Swapping side chains on a nanobody against glutaredoxin

The target is glutaredoxin from unclassified Candidatus Methanoperedenaceae, possibly a single domain of it: MVSVKLYSAQSCPFCAMARNFFKGAGVEFEDIDMSKDPDAAEEMVRKSGKMLIPQIEIGDTIIVGFDEEAIKRELGIDV

The starting nanobody, numbered sequentially rather than by an antibody scheme, is: QVQLVETGGGLVQAGGSLRLSCAASGNSARIAIMGWYRQAPGKQRELVAAITSSGKTEYADSVQGRFTISRDNAKNAVYLQMNSLTPEDTAVYFCNAFIRVDPNIQAFQMYWGQGTQVTVSS

Computed backbone of the complex, before any changes:
Amino acid sequence: MVSVKLYSAQSCPFCAMARNFFKGAGVEFEDIDMSKDPDAAEEMVRKSGKMLIPQIEIGDTIIVGFDEEAIKRELGIDV
Amino acid sequence: QVQLVETGGGLVQAGGSLRLSCAASGNSARIAIMGWYRQAPGKQRELVAAITSSGKTEYADSVQGRFTISRDNAKNAVYLQMNSLTPEDTAVYFCNAFIRVDPNIQAFQMYWGQGTQVTVSS
């Protein structure tokens, strides 16, 4: 069981694409909405060094941006 | 670096109107999405309205039909016309922008203004 976190914002289209991908693939994830929680932005930047959204944390790996191929590879799924 | 500056906040009686303005300055080539969020005392910051560079809009249910967002792409400015205001609209309103800085990455850099206070008295 690998943890999946999505660092996101409400009005971000790439974040919406990521949410739709996880829901469609049946992947459980924690949606960390940085528009509601400014402290989450500090945590994201501390971990990745990048102030870009979305970011997807899968276990110890952080993917910057919505990259479906990279996400599938890290999760070991063919969708 | 992009800086967002809000203007137009203030005190208004219930039923009144206000117009918020926000201009982006600095090296802001193309802003994909501009918008307004608000934070009321004791609540989390929430989306009020957003608008894309092509003019597509999104509104929170609580403001639909009362608020209108618009933008001027040439000025990198976004506006929020707020009509039929109620005390429940009292909040700090924040301008927000998403800028696509790398066309090869499906991600945005997100910017916030310092906020402007809107107070609606009964």
């Amino acid at each position: 069981m690998v943890s999946v976190k999505l660092y996101s914002a409400q009005s971000c289209p790439f974040c919406a694409m990521a949410r739709n991908f996880f829901k469609g693939a049946g992947v459980e994830f924690e949606d960390i909405d940085m528009s509601k929680d400014p402290d989450a932005a500090e945590e994201m930047v501390r971990k990745s060094g990048k102030m870009l959204i979305p970011q997807i944390e899968i276990g110890d790996t952080i993917i910057v941006g919505f990259d479906e191929e990279a996400i599938k590879r890290e999760l070991g799924i063919d969708v | 670096q992009v800086q967002l500056v809000e203007t137009g906040g203030g005190l208004v009686q219930a039923g009144g109107s206000l117009r918020l303005s926000c201009a982006a300055s600095g090296n802001s080539a193309r802003i994909a999405i501009m918008g307004w969020y608000r934070q009321a005392p004791g609540k989390q910051r929430e989306l009020v309205a957003a608008i894309t560079s092509s003019g597509k809009t999104e509104y929170a249910d609580s403001v639909q039909g009362r608020f209108t967002i618009s933008r001027d792409n040439a000025k990198n400015a976004v506006y929020l016309q707020m009509n039929s205001l109620t005390p429940e609209d009292t909040a700090v309103y924040f301008c927000n922008a998403f800028i696509r800085v790398d066309p090869n990455i499906q991600a945005f850099q997100m910017y916030w203004g310092q906020g402007t206070q809107v107070t609606v008295s009964s």

Nothing here is measured in a lab; the structures and the effects on binding are all computed predictions.

What happens to binding with p.Phe108Ile and p.Met110Ile? In the binder's CDR3 loop, Phe108 lies against target Cys12, Pro13 and Phe14, and Met110 against target Met34 and Ile53. Predicted binding goes down. Ile108 trades Pro13 for Ile53, Ile110 loses Met34, and target Ser11 hydrogen-bonds to binder Glu58 instead of Tyr37. The branched replacements may lack the reach of the originals.

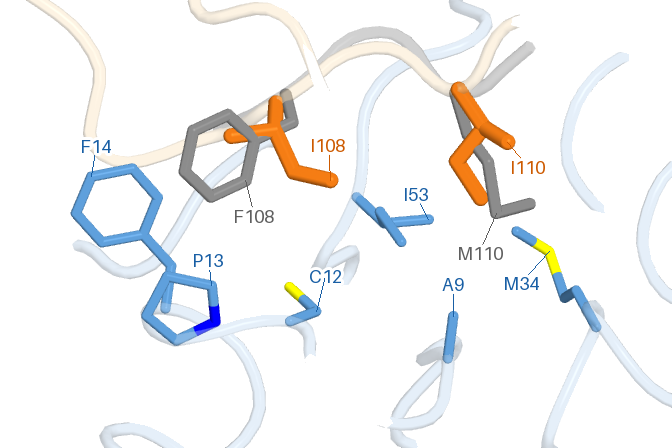
The p.Phe108Ile and p.Met110Ile swaps, old side chains gray and new ones orange, with target Cys12, Pro13, Phe14, Met34 and Ile53 in blue. The close-ups each come from a single predicted structure, whose polar contacts are dashed; the description keeps to bonds found in a majority of the models.

Can p.Arg100Gln with p.Phe108Lys be regarded as beneficial? Both original CDR3 residues touch target Phe14. No, the pair is predicted to be highly detrimental. Gln100 only grazes Phe14, while Lys108 keeps it but loses target Cys12 and Pro13. A flexible, charged chain probably suits this nonpolar patch poorly.

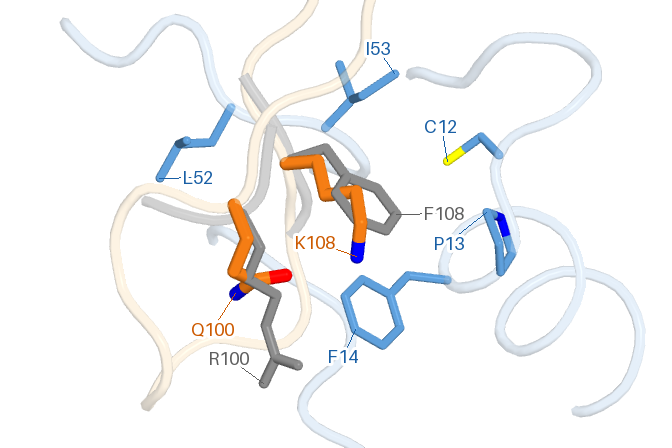
The p.Arg100Gln and p.Phe108Lys swaps beside target Cys12, Pro13 and Phe14.

Suppose we introduce p.Phe98Val and p.Val101Ala in CDR3: what happens? Phe98 nestles among target Ala9, Ser11, Cys12 and Ile53, while Val101 just brushes target Leu52. Predicted binding decreases sharply. Neither replacement holds a steady contact, and valine is plausibly too short to fill the space the ring leaves.

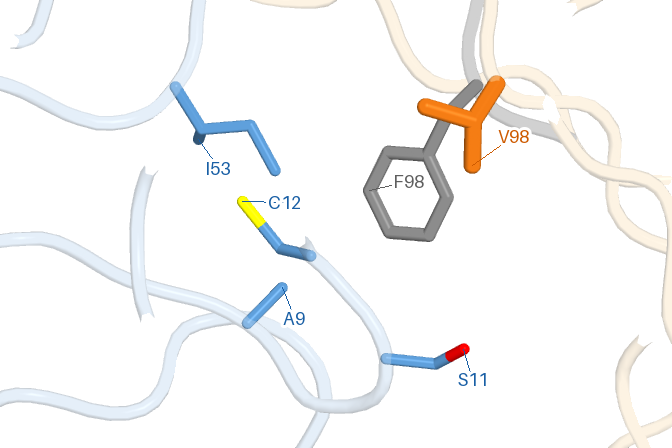
The p.Phe98Val swap with target Ala9, Ser11, Cys12 and Ile53.

Is binding tighter, looser or the same with p.Phe98Thr and p.Ile105Arg? The same ring is replaced, along with a CDR3 isoleucine that skims target Val64 and Gly65. Much looser, by prediction. The binder cannot be placed reliably on the target, so there are no contacts to explain the result.

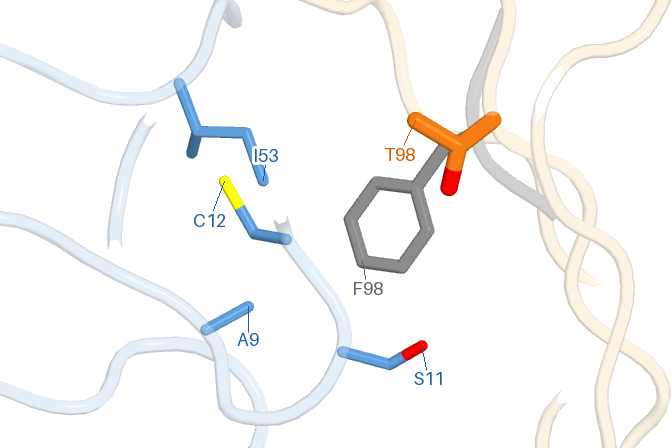
The p.Phe98Thr swap with target Ala9, Ser11, Cys12 and Ile53.

What is the outcome of p.Phe98Leu with p.Arg100Phe, which replace the ring near target Cys12 and the arginine on target Phe14? A predicted reduction in binding. Leu98 retains only Cys12, Phe100 still meets Phe14, and binder Met110 slips off target Met34. Either swap could be responsible.

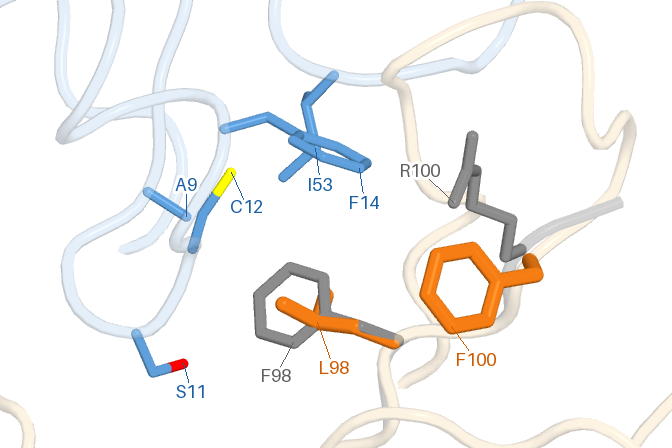
The p.Phe98Leu and p.Arg100Phe swaps near target Ala9, Ser11, Cys12, Phe14 and Ile53.

How does binding respond to p.Ile33Leu and p.Ile105Thr? Ile33, in CDR1, rests on target Pro13, and Ile105 lightly touches target Val64 and Gly65. It is expected to go down. Leu33 moves from Pro13 to target Ser11, and framework Leu47 loses its backbone hydrogen bond to target Gln10. Thr105 stays peripheral, so the altered branching at 33 may be the cause.

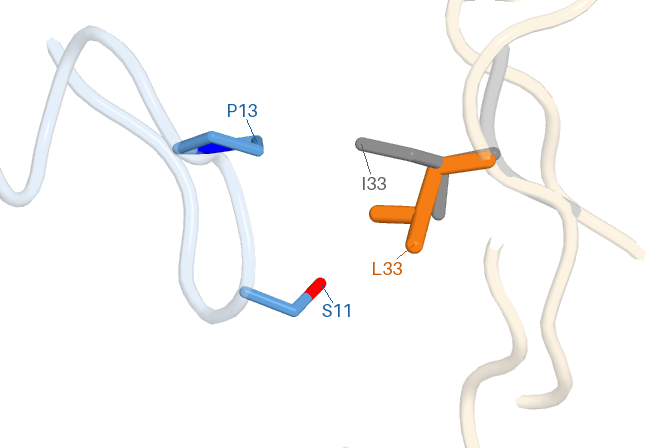
The p.Ile33Leu swap with target Ser11 and Pro13.

Do p.Phe98Trp and p.Gln106Glu help engage the target? Phe98 adjoins the target loop around Ser11, and CDR3's Gln106 lies against target Phe14 and Phe66. No, they are predicted to hurt badly. Trp98 gains target Gln10 but loses Ile53, and the hydrogen bonds from framework Tyr37 to the Ser11 side chain and from Leu47 to Gln10 vanish. The larger ring may crowd this loop. Glu106 keeps the old contacts, though its charge could also matter.

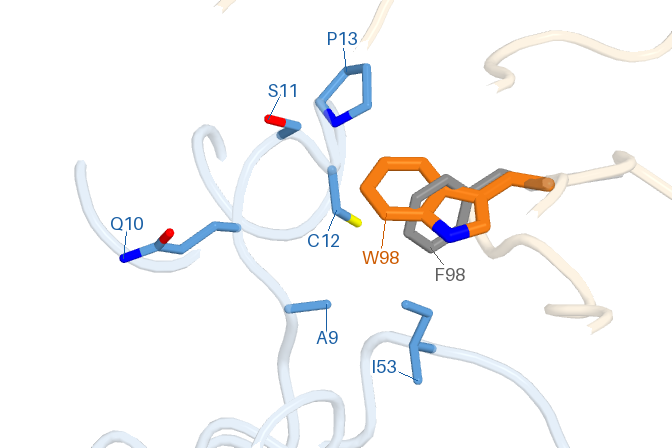
The p.Phe98Trp swap with target Ala9, Gln10, Ser11, Cys12 and Ile53.

If we make p.Arg100Ser and p.Phe108Leu, trimming both side chains where they meet target Phe14, what follows? Computed binding decreases. Ser100 has no lasting contact, and Leu108 holds target Pro13 and Phe14 but not Cys12. Thinner coverage of this patch is a likely reason. The starting nanobody remains the parent sequence.

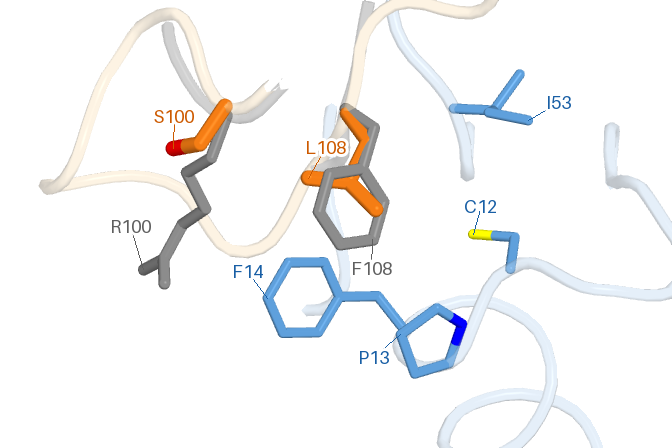
The p.Arg100Ser and p.Phe108Leu swaps beside target Cys12, Pro13, Phe14 and Ile53.

What is the verdict on p.Phe108Tyr with p.Gln109Arg? Phe108 covers target Cys12, Pro13 and Phe14, while Gln109 grazes target Met51 and Leu52. Tighter, by prediction, and this design becomes the parent sequence. Tyr108 preserves the aromatic ring and its contacts, and Arg109 remains marginal, so the contacts do not explain the gain.

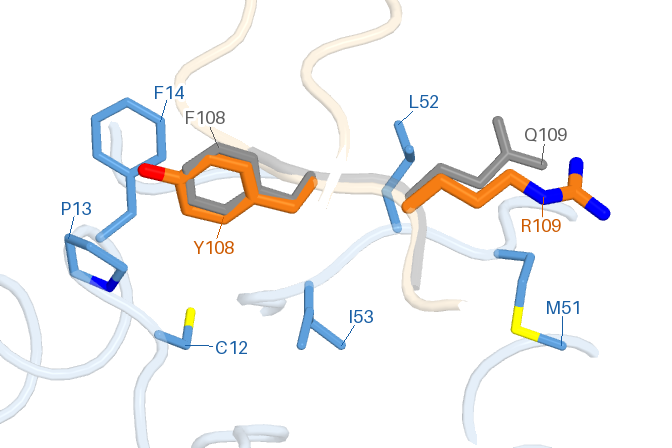
The p.Phe108Tyr and p.Gln109Arg swaps with target Cys12, Pro13, Phe14, Met51 and Leu52.

What comes of p.Ile33Val and p.Gln106Asn, where the old residues touch target Pro13 and target Phe14 and Phe66, respectively? A predicted improvement, and both swaps join the parent sequence. Val33 keeps Pro13. Asn106 keeps its partners and adds a hydrogen bond to the Phe66 backbone, which the shorter amide may be better placed to make. Neither swap can claim the credit alone.

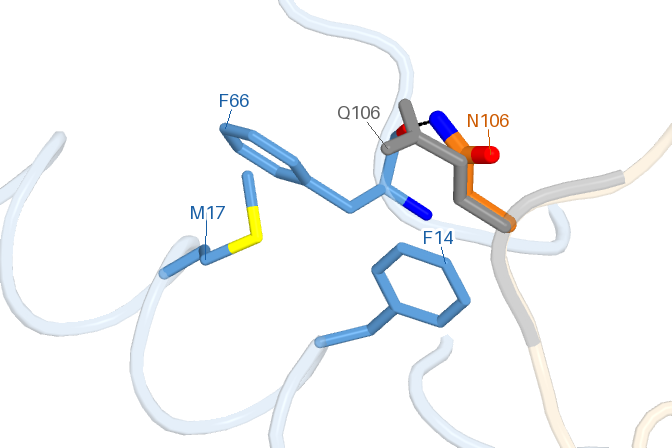
The p.Gln106Asn swap with target Phe14, Met17 and Phe66.

What happens to binding when p.Phe98Leu and p.Tyr108Asn remove both rings that touch target Cys12? It is predicted to go down. Leu98 holds only Cys12, and Asn108 lies only against target Phe14, although its backbone hydrogen bond to target Ile53 survives. A small polar amide seems a poor substitute for a broad ring.

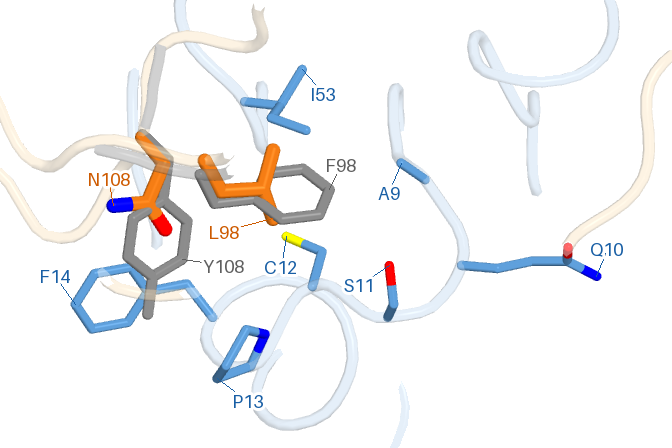
The p.Phe98Leu and p.Tyr108Asn swaps among target Ala9, Ser11, Cys12, Pro13, Phe14 and Ile53.

Is p.Arg30Gly with p.Phe98Leu beneficial? CDR1's Arg30 has no stable target contact, while Phe98 meets target Ala9, Ser11, Cys12 and Ile53. No, the pair is predicted to be inconsequential, and the parent sequence stands. Leu98 again keeps only Cys12, and binder Ala107 settles against target Leu52. Leucine appears tolerable here, which points to Asn108 as the previous design's problem.

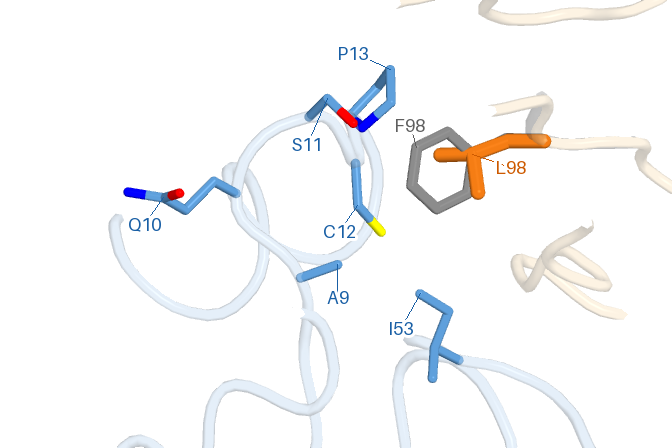
The p.Phe98Leu swap with target Ala9, Ser11, Cys12, Pro13 and Ile53.

Say we introduce p.Ile105Val and p.Tyr108Asn: what then? Ile105 now rests on target Val64, and Tyr108 spans target Cys12 to Phe14. Modelled binding decreases. Val105 only skims the target, and Asn108 again gives up Cys12 and Pro13, strengthening the case for a ring at 108.

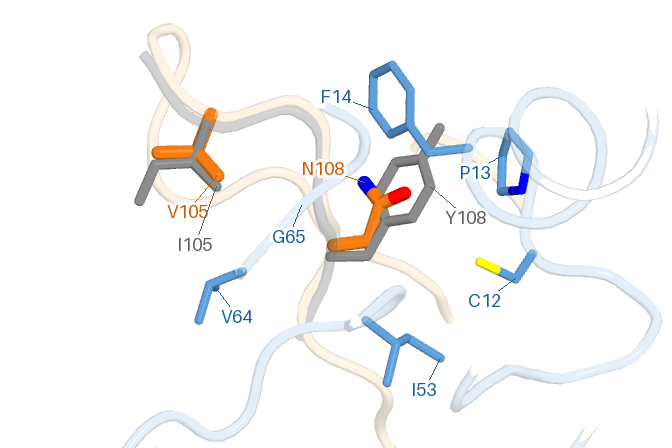
The p.Ile105Val and p.Tyr108Asn swaps with target Cys12, Pro13, Phe14, Val64 and Gly65.

Tighter, looser or the same for p.Ala29Ser with p.Phe98Leu? Ala29, in CDR1, makes no steady contact, while Phe98 links the target's Ala9 loop to its Ile53. About the same, by prediction. Ser29 stays uninvolved and Leu98 touches just Cys12, so the ring's other contacts seem dispensable in this parent sequence.

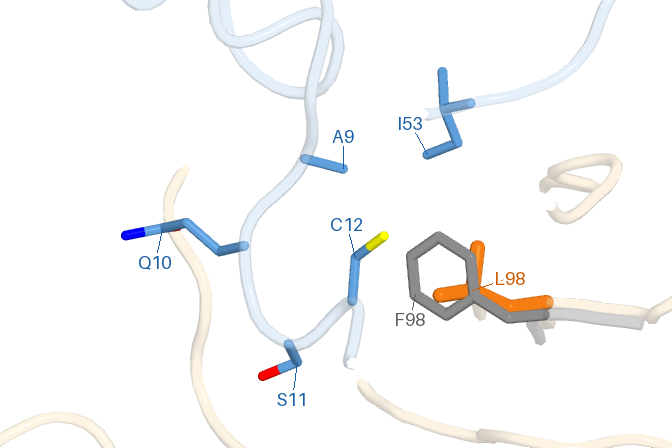
The p.Phe98Leu swap with target Ala9, Gln10, Ser11, Cys12 and Ile53.

What results from p.Ile105Val and p.Asn106Gln? Ile105 touches target Val64, and the Asn106 side chain bonds to the backbone of target Phe66. No meaningful shift is predicted. Val105 eases away from Val64, and Gln106 loses the side-chain bond while keeping the one between backbones. Neither lost interaction appears essential.

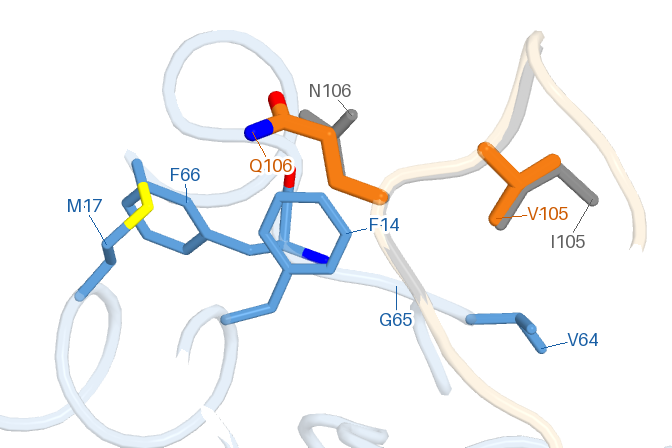
The p.Ile105Val and p.Asn106Gln swaps near target Phe14, Val64, Gly65 and Phe66.

Where does binding go with p.Val33Ile and p.Tyr108Asn, which replace residues that both rest on target Pro13? Far down, according to the prediction. Ile33 keeps Pro13, while Asn108 loses it along with target Cys12. The drop exceeds those of the other Asn108 designs, hinting that valine is preferable at 33, though the contacts do not show why.

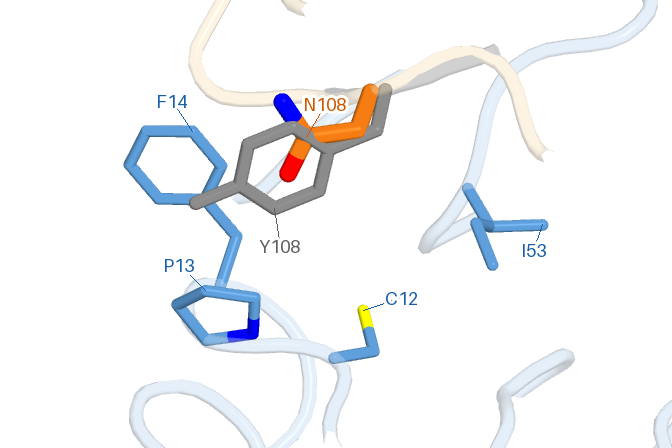
The p.Tyr108Asn swap with target Cys12, Pro13, Phe14 and Ile53.

Can p.Phe98Leu with p.Ala107Thr be counted as a benefit? Phe98 sits by target Ala9, Ser11, Cys12 and Ile53, and Ala107 makes glancing contacts around target Leu52 and Ile53. No, predicted binding hardly moves. Thr107 presses against target Leu52, Ile53 and Val64, while Leu98 keeps only Cys12. The added contact at 107 brings no evident gain.

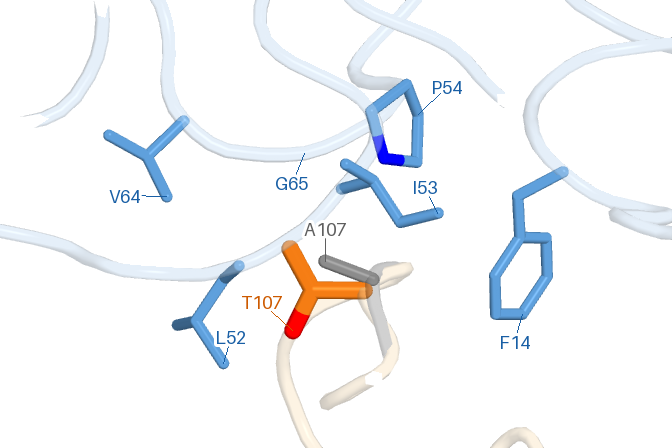
The p.Ala107Thr swap with target Phe14, Leu52, Ile53, Pro54, Val64 and Gly65.

What if we introduce p.Tyr108Val and p.Arg109Trp? Tyr108 covers target Cys12, Pro13 and Phe14, and Arg109 brushes target Met51 and Leu52. Predicted binding decreases steeply. Trp109 makes fuller contact with Met51 and Leu52, but Val108 loses Cys12 and Pro13. A ring next door apparently cannot replace the one at 108.

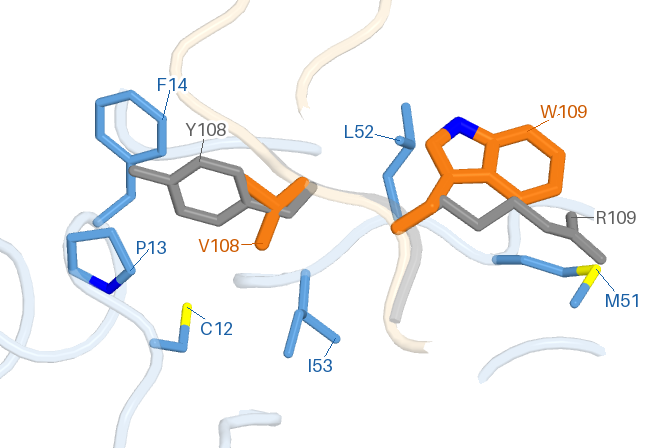
The p.Tyr108Val and p.Arg109Trp swaps with target Cys12, Pro13, Phe14, Met51 and Leu52.

What is the verdict on p.Phe98Met and p.Met110Ala? Both old residues touch target Ile53, with Phe98 also on the target's Ser11 loop and Met110 on its Met34. About the same in predicted binding, so the parent sequence is kept. Met98 reaches Ser11 and Ile53, while Ala110 loses steady contact. Ser11 gains packing from binder Tyr37 and a hydrogen bond from binder Asn96, which may compensate.

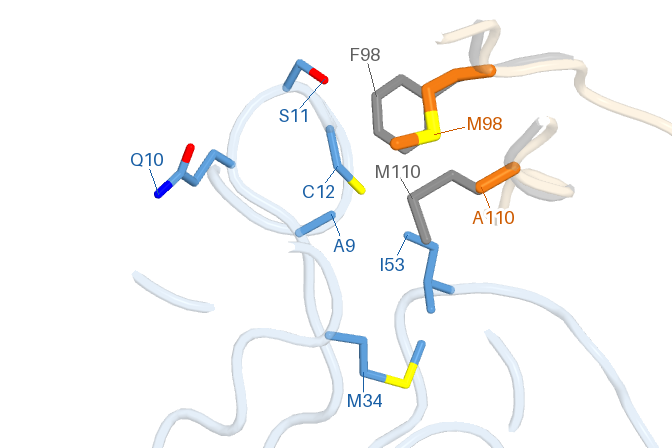
The p.Phe98Met and p.Met110Ala swaps with target Ala9, Ser11, Cys12, Met34 and Ile53.

The best design overall carries p.Ile33Val, p.Gln106Asn, p.Phe108Tyr and p.Gln109Arg. It has a confidently modelled interface and is predicted to bind better than the start: QVQLVETGGGLVQAGGSLRLSCAASGNSARIAVMGWYRQAPGKQRELVAAITSSGKTEYADSVQGRFTISRDNAKNAVYLQMNSLTPEDTAVYFCNAFIRVDPNINAYRMYWGQGTQVTVSS

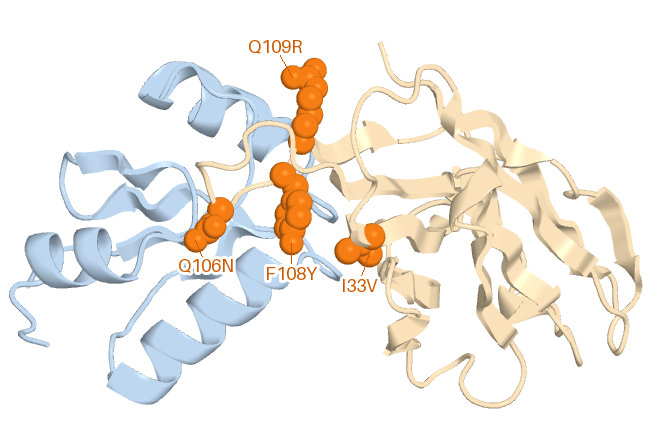
The whole final complex, with the target pale blue, the binder pale orange and side chains that differ from the start as orange spheres.

Against this target, the predictions favor an aromatic ring at binder position 108, covering target Cys12, Pro13 and Phe14 while its backbone bonds to target Ile53. Every design without that ring fares worse, though each carries another swap too. Position 98 suits a sizeable hydrophobic residue: phenylalanine, with leucine or methionine tolerated in the improved parent sequence. The predictions also favor valine at 33 against target Pro13, and a neutral amide at 106 beside target Phe14 and Phe66.

Around these, the favored design keeps Arg100 on target Phe14, and framework Tyr37, Arg45, Leu47 and Trp112 along target Gln10, Ser11 and Ser35. Binder Ile105 and Met110 add contacts that appear more negotiable. Judging from paired swaps, the things to avoid are nonaromatic residues at 108, short branched residues or bulky tryptophan at 98, leucine at 33, and replacing Arg100.